Side-chain swaps in a minibinder against a Demequina TetR family protein

The target was the TetR family transcriptional regulator C-terminal domain-containing protein from Demequina.

Target sequence: MTFCANAVTSPRLAQARRESHIELRRLLYGVLAEAREDGDLAAGLVDSAIVDDWVTLVDGASVQALLEGPSEGLKARQEAQAERFLEGLRAT

Starting binder: SEIEEKKEEAEFLKEQLAEFIEWTAELLAELEADPELSIDQKLTIIYGMMMNKQVIRTLKILIEELEEEIEELEEEEEDEDEEE

Computed backbone of the complex, before any changes:
């Protein structure tokens, strides 16, 4: 939480966050395009909504990681978070 | 002192940065080592790498800002010593 508050009050942190989001969104759109080519995405999904949700999840995870530091427990929890999100995107 | 406290904080952040860099290297190695990974396994690894990259950028900026503060305080200390 302190990290997010500092991003609001620090021009360098705010700019770094904006740049990170641009890079992350570009990567995620590429990943989704590959998944669609492979037939892995459920019908009716909207790419921009998926990307928005994933960016939000990554932001929250990064704050948790900054507060806790790296650990096996953090790694396991974040893997589970990613797996649950991806499960929602899968073609049935 | 304030300078010593800030130097200790900077060292702690550098230790954290090194651990996140090592974690990212482990994830990349996992991604590259097994050509049989499912798309879900690959995306999970990529998710962790994306999260780690965001942490790493933040830590680098925090360290840079802290080191600039230390330099400013050390300059103030030098000026004060000259006035005595």
């Amino acid at each position: 939480m302190t990290f997010c508050a500092n991003a609001v009050t620090s021009p360098r942190l705010a700019q770094a966050r904006r740049e990170s989001h641009i890079e992350l969104r570009r990567l995620l759109y590429g990943v989704l395009a590959e998944a669609r080519e492979d037939g892995d995405l459920a019908a009716g999904l909207v790419d921009s909504a998926i990307v928005d949700d994933w960016v939000t999840l990554v932001d929250g995870a990064s704050v948790q990681a900054l507060l806790e530091g790296p650990s096996e427990g953090l790694k396991a929890r974040q893997e589970a978070q990613a797996e649950r999100f991806l499960e929602g995107l899968r073609a049935t | 002192s304030e300078i010593e406290e800030k130097k200790e904080e900077a060292e702690f952040l550098k230790e954290q940065l090194a651990e996140f860099i090592e974690w990212t290297a482990e994830l990349l190695a996992e991604l590259e080592a097994d050509p049989e990974l499912s798309i879900d396994q690959k995306l999970t690894i990529i998710y962790g790498m994306m999260m780690n990259k965001q942490v790493i950028r933040t830590l680098k900026i925090l360290i840079e800002e802290l080191e600039e503060e230390i330099e400013e305080l050390e300059e103030e200390e030098e000026d004060e010593d000259e006035e005595e």

All structures and effects on binding were computed rather than measured, each outcome reflecting how a structure prediction model rated the interface.

1. Swapping binder Glu64 to His was inferior by the score to the starting design, which remained the reference. Either side chain only grazed target Arg12, so the local contacts did not explain the drop. Elsewhere, losses included binder Glu26's salt bridge to target Lys75, although other contacts formed.

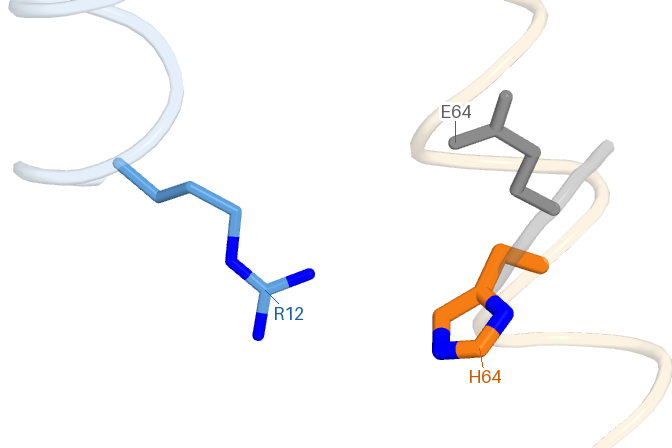
Glu64 to His beside target Arg12, with the old side chain gray, the new one orange and the target blue. Only one of the repeated predictions is pictured each time, with dashes for its possible hydrogen bonds; a bond that most other predictions lack is treated as absent in the text.

2. Binder Phe20 to Leu with Met51 to Trp was predicted to bind far more weakly. Phe20, on the first helix, had rested against target Ala65, Gly69 and Pro70; leucine found no lasting partner. On the second helix, Trp51 kept target Ala61 and Gln78 but traded Ser62 and Ala65 for Leu74. Lost aromatic packing, added bulk or both could have been responsible.

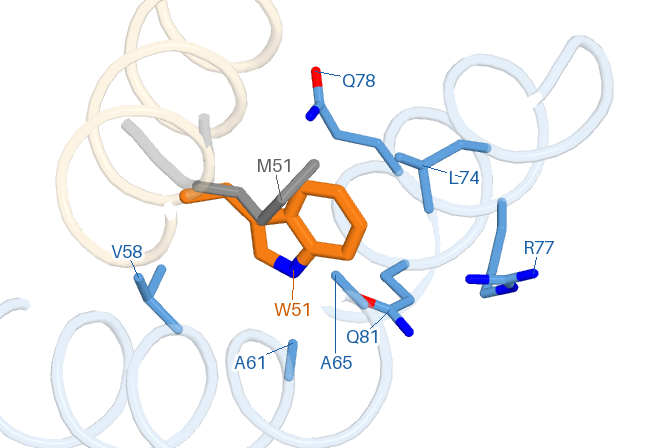
Met51 to Trp among target Ala61, Ala65, Leu74 and Gln78.

3. Binder Tyr47 to Leu left the score about level. Tyrosine had lain against target Trp54, Leu57, Val58, Gln78 and Ala82, hydrogen bonding to the Leu57 backbone. Leucine kept target Trp54 and Ala82 and reached Leu86, suggesting that the ring and its hydroxyl were dispensable.

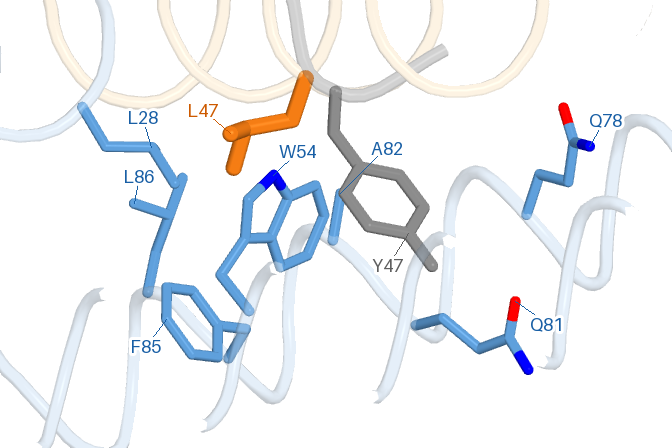
Tyr47 to Leu near target Trp54, Ala82 and Leu86.

4. Binder Ile46 to Gln with Gln54 to Met was predicted to bind more tightly, and this design became the reference. Position 46 merely lost a marginal contact with target Leu27. Gln54 had hydrogen bonded to target Asp59 and Ser62, whereas methionine packed against Arg17, Ser20 and Asp59. A flexible nonpolar chain may suit the carbon portions of those polar residues, although neither swap was tested alone.

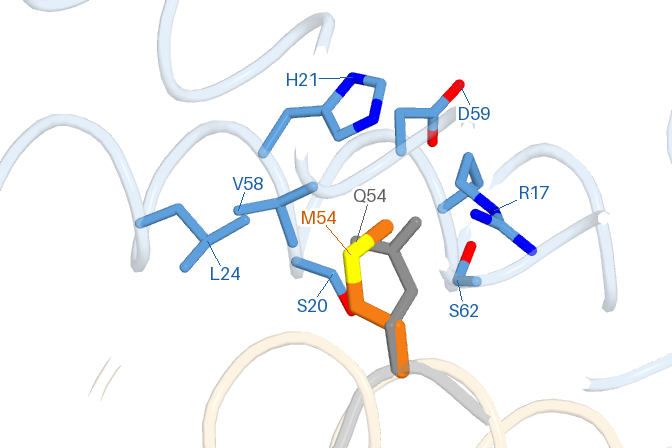
Gln54 to Met among target Arg17, Ser20, Asp59 and Ser62.

5. Binder Leu43 to Met with Arg57 to Lys scored much like the new reference and was not kept. Met43 added target Trp54 to the existing packing on Val31 and Leu86. Lys57 preserved the salt bridge to target Glu19 but dropped arginine's hydrogen bonds to Ser20 and the Ala16 backbone.

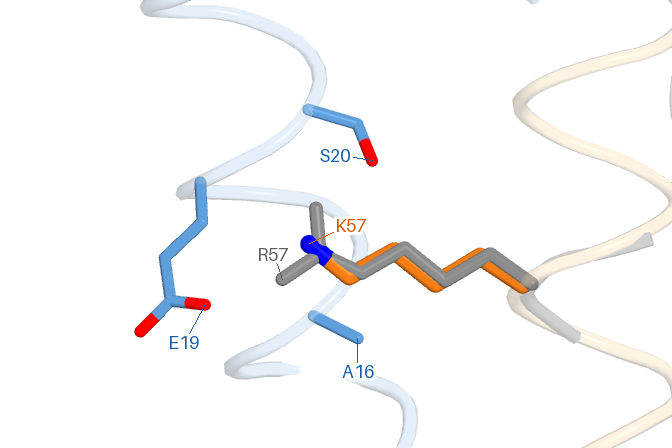
Arg57 to Lys beside target Ala16, Glu19 and Ser20.

6. Binder Tyr47 to Gln with Ile61 to Val made little difference to predicted binding. Glutamine covered less of the target than tyrosine had, but hydrogen bonded to its Trp54 and still touched Val58 and Ala82, which perhaps compensated. Valine retained isoleucine's contacts with target Arg12 and Leu13.

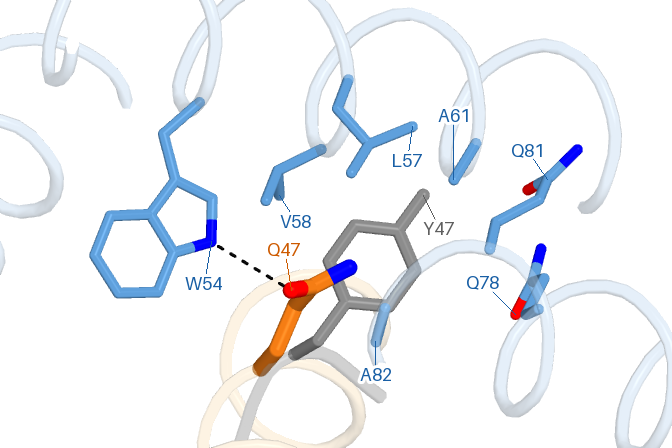
Tyr47 to Gln among target Trp54, Val58 and Ala82.

7. Binder Met50 to Tyr with Leu62 to Gln was comparable to the reference by the score. Tyrosine sat against target Leu24 as methionine had. Gln62 gave up leucine's packing on target Phe3 and Leu13, suggesting that this hydrophobic contact contributed little.

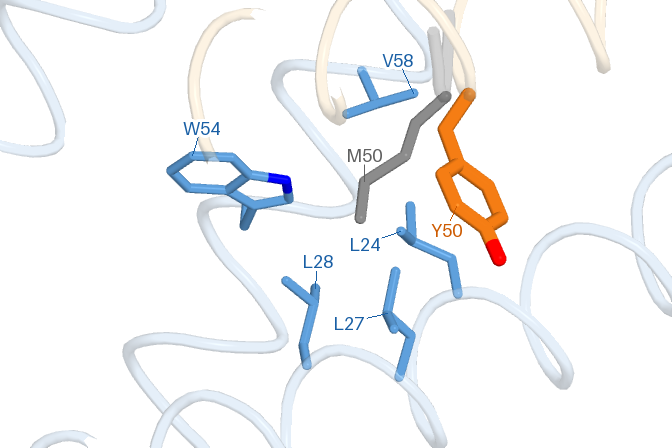
Met50 to Tyr near target Leu24, Leu27 and Trp54.

8. Swapping binder Leu13 to Ala and Glu19 to Gln left predicted binding essentially unchanged. The short alanine no longer reached target Phe3. Gln19 leaned on target Pro70 just as glutamate had, a contact that needs no charge.

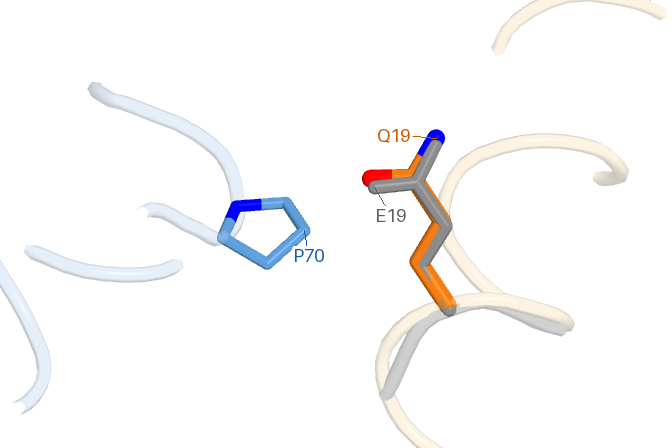
Binder Glu19 to Gln beside target Pro70.

9. Binder Arg57 to Asp was neutral by the score. Reversing the charge removed the salt bridge to target Glu19 and the contacts with Ala16, while a hydrogen bond to Ser20 remained. Either the bridge mattered little, or new contacts, such as binder Met54 against target His21, offset its loss.

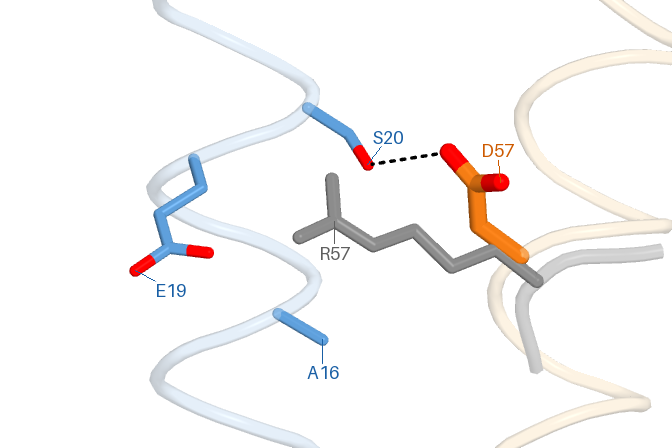
Arg57 to Asp beside target Ala16, Glu19 and Ser20.

10. Binder Phe20 to Ile with Leu59 to Ala was far inferior by the score. Isoleucine held target Pro70 but missed Ala65 and Gly69, and alanine scarcely reached target Leu66, where leucine had packed. Binder Trp23 also lost target Leu74. Thinner packing across this patch was the likely cause, though the blame could not be divided between the swaps.

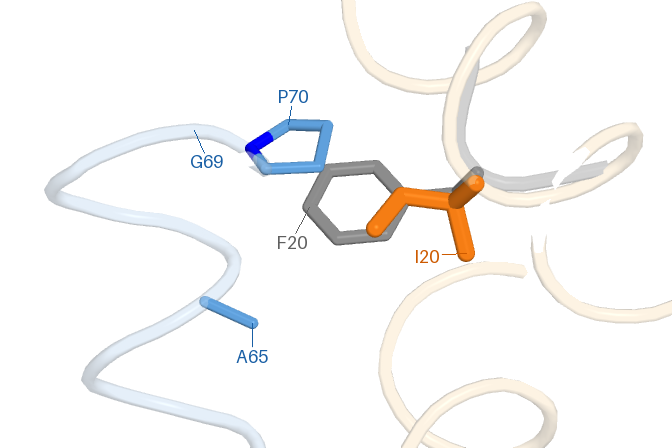
Phe20 to Ile beside target Ala65, Gly69 and Pro70.

11. With binder Glu26 to Leu and Ile61 to Glu, the design was predicted to bind more weakly. Leu26 forfeited the salt bridge to target Lys75. Glu61 stayed against target Leu13 and replaced packing on Arg12 with a salt bridge. The new charge pair apparently did not repay what the two swaps removed.

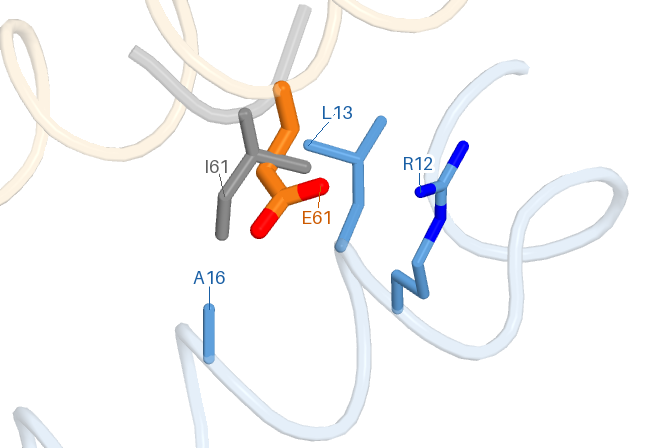
Ile61 to Glu near target Arg12, Leu13 and Ala16.

12. Binder Phe20 to Leu with Thr44 to Glu was predicted to bind much more weakly. Of the ring's target partners, leucine kept only Pro70. Thr44 had fitted against target Glu79 and Ala82, whereas glutamate brought a negative charge close to target Glu79 and Glu83. Repulsion plausibly compounded the lost packing.

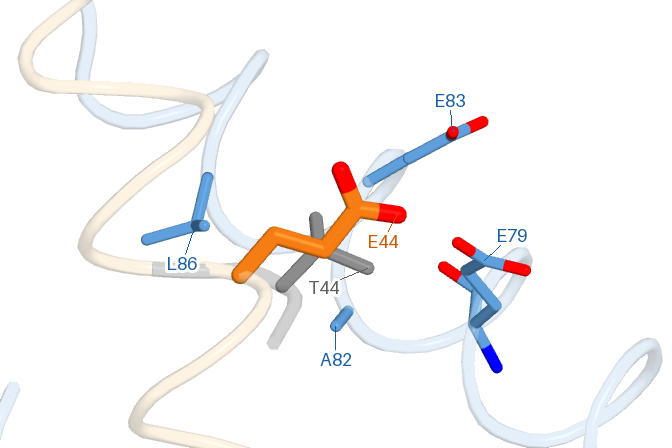
Thr44 to Glu near target Glu79, Ala82 and Glu83.

13. Binder Asp40 to Leu brought no clear change in the score. A salt bridge to target Arg90 gave way to packing against that arginine and target Leu86, seemingly an even exchange of charge pairing for nonpolar contact.

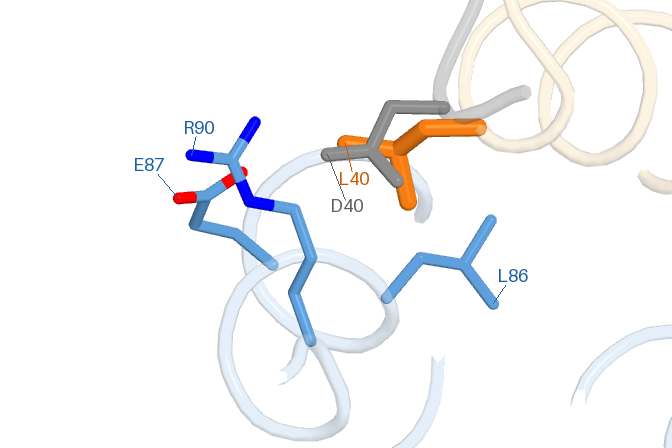
Binder Asp40 to Leu beside target Leu86 and Arg90.

14. Binder Glu68 to Asp was predicted to bind about as well as the reference. The shorter acid lost its salt bridge to target Arg12, and binder Glu65 lost its own bridge to the same residue. These charge pairs therefore seemed to add little.

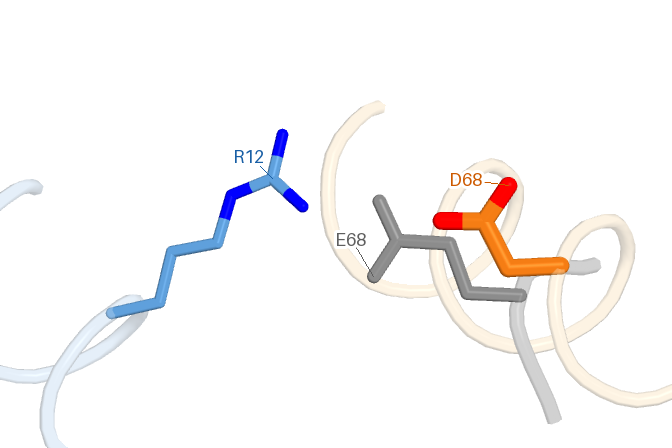
Glu68 to Asp near target Arg12.

15. Binder Tyr47 to Pro with Glu64 to Ala was inferior by the score. Proline retained only target Trp54 from tyrosine's broad footprint, and Ala64 lost a glancing contact with target Arg12. Lacking a backbone amide hydrogen, proline may have disturbed the helix where leucine and glutamine had been tolerated. Position 64 could also have contributed, given the first round.

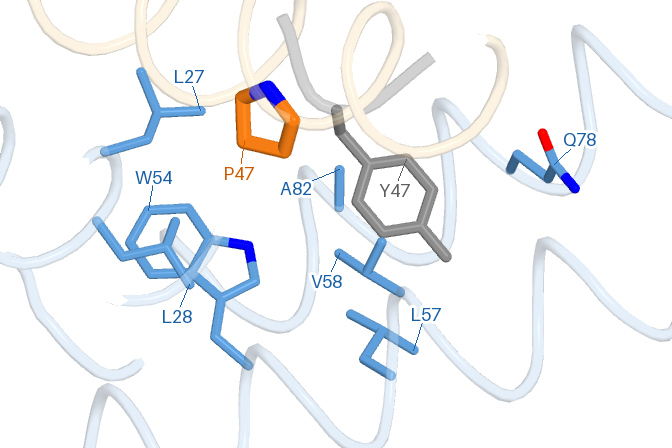
Tyr47 to Pro among target Trp54, Leu57, Val58 and Gln78.

16. Binder Met51 to Gln with Glu65 to Trp proved far inferior by the score. Glutamine kept methionine's target neighbors, Ala61, Ser62, Ala65 and Gln78, and even hydrogen bonded to Gln78. Trp65 lost the hydrogen bond to target Ser10 and the salt bridge to Arg12. The cost may have come from burying a polar amide, from those lost contacts, or from both.

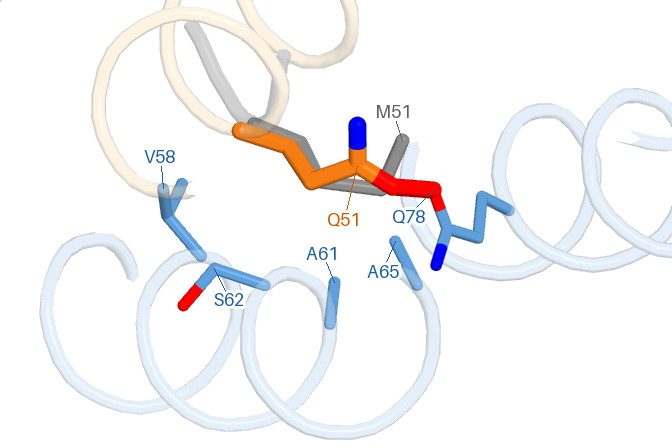
Met51 to Gln among target Ala61, Ser62, Ala65 and Gln78.

17. Binder Leu62 to Ile left predicted binding about where it was. Isoleucine kept target Leu13 and let go of Phe3, in keeping with the earlier tolerance of glutamine at this position.

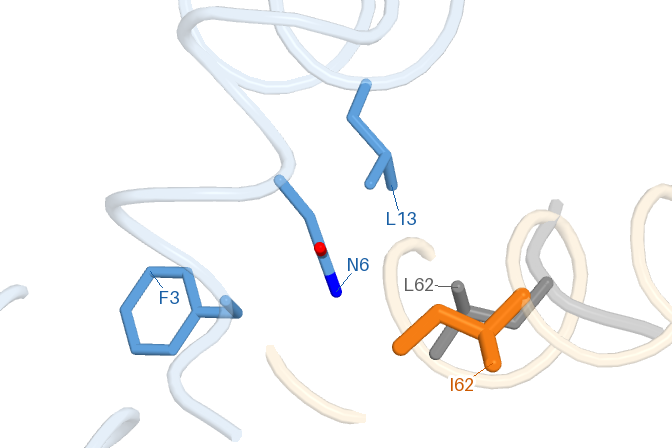
Leu62 to Ile near target Phe3 and Leu13.

18. Binder Met51 to Ala was superior by the score and was carried into the reference. Alanine still touched target Ala61 and Ser62 but no longer Ala65 or Gln78. Binder Met50 gained target Trp54, binder Met54 shifted from target Asp59 to Ser62, and binder Glu30 replaced Glu26 opposite target Lys75. A small, helix-favoring residue may have let its neighbors settle better against the target.

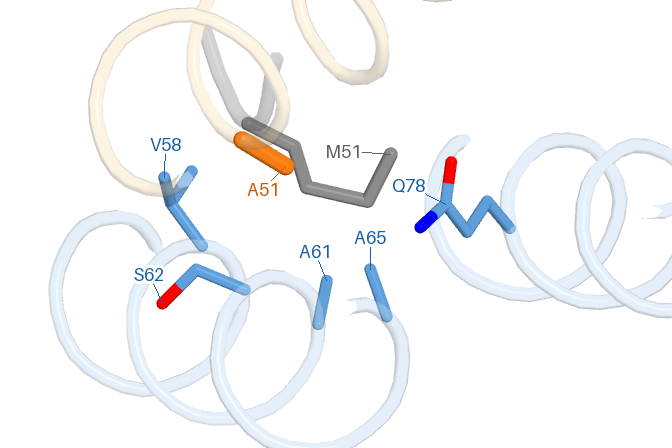
Met51 to Ala among target Ala61, Ser62, Ala65 and Gln78.

19. Binder Glu83 to Asp was level with that reference by the score and was not retained. Neither acid, near the binder's C terminus, made lasting contact with the target.

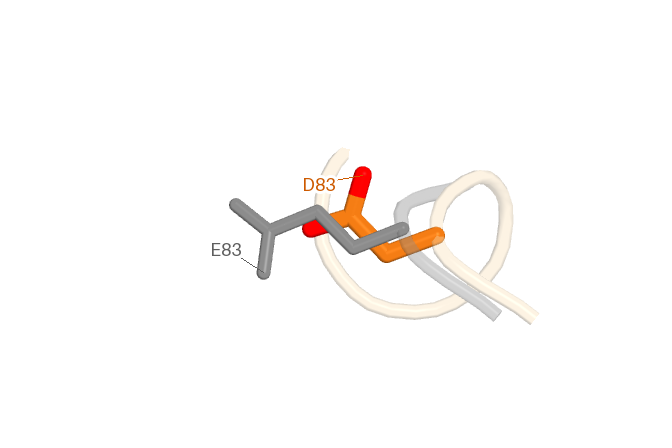
Binder Glu83 to Asp, with no target residue near enough to draw.

The best design came from round 18 and carried Ile46 to Gln, Met51 to Ala and Gln54 to Met. It was far superior to the start by the score, and its interface was predicted with confidence.

Final binder: SEIEEKKEEAEFLKEQLAEFIEWTAELLAELEADPELSIDQKLTIQYGMMANKMVIRTLKILIEELEEEIEELEEEEEDEDEEE

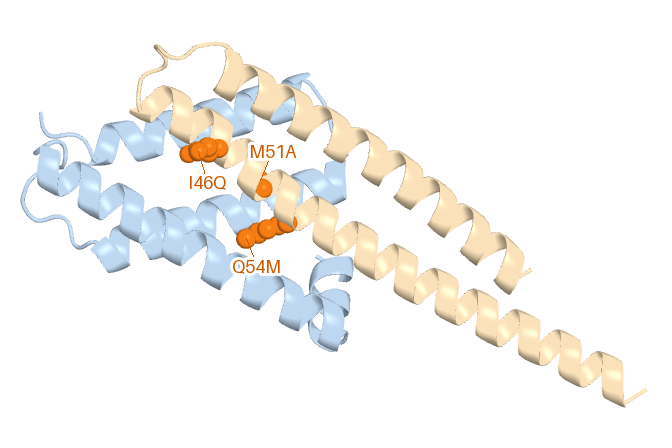
The final complex, with the target pale blue, the binder pale orange and side chains differing from the start as orange spheres.

Against this target, the predictions favored well-fitted packing from both binder helices. On the first, that meant keeping Phe20 against target Ala65, Gly69 and Pro70, with binder Trp23 alongside. Every design with an aliphatic residue at 20 fared far worse, though each carried a second swap. On the second helix, they favored a small alanine at 51 facing target Ala61 and Ser62, the only gain traced to a single swap, and methionine at 54 near target Arg17 and Ser20, introduced together with glutamine at 46. Binder Tyr47 made broad contact around target Trp54, yet leucine or glutamine served about as well.

Salt bridges from binder positions 40, 57 and 68 appeared expendable. The predictions disfavored histidine at 64 and, on the evidence of paired swaps only, tryptophan or glutamine at 51, proline at 47, an acid at 44 facing the target's glutamates, alanine at 59, leucine at 26, glutamate at 61 and tryptophan at 65.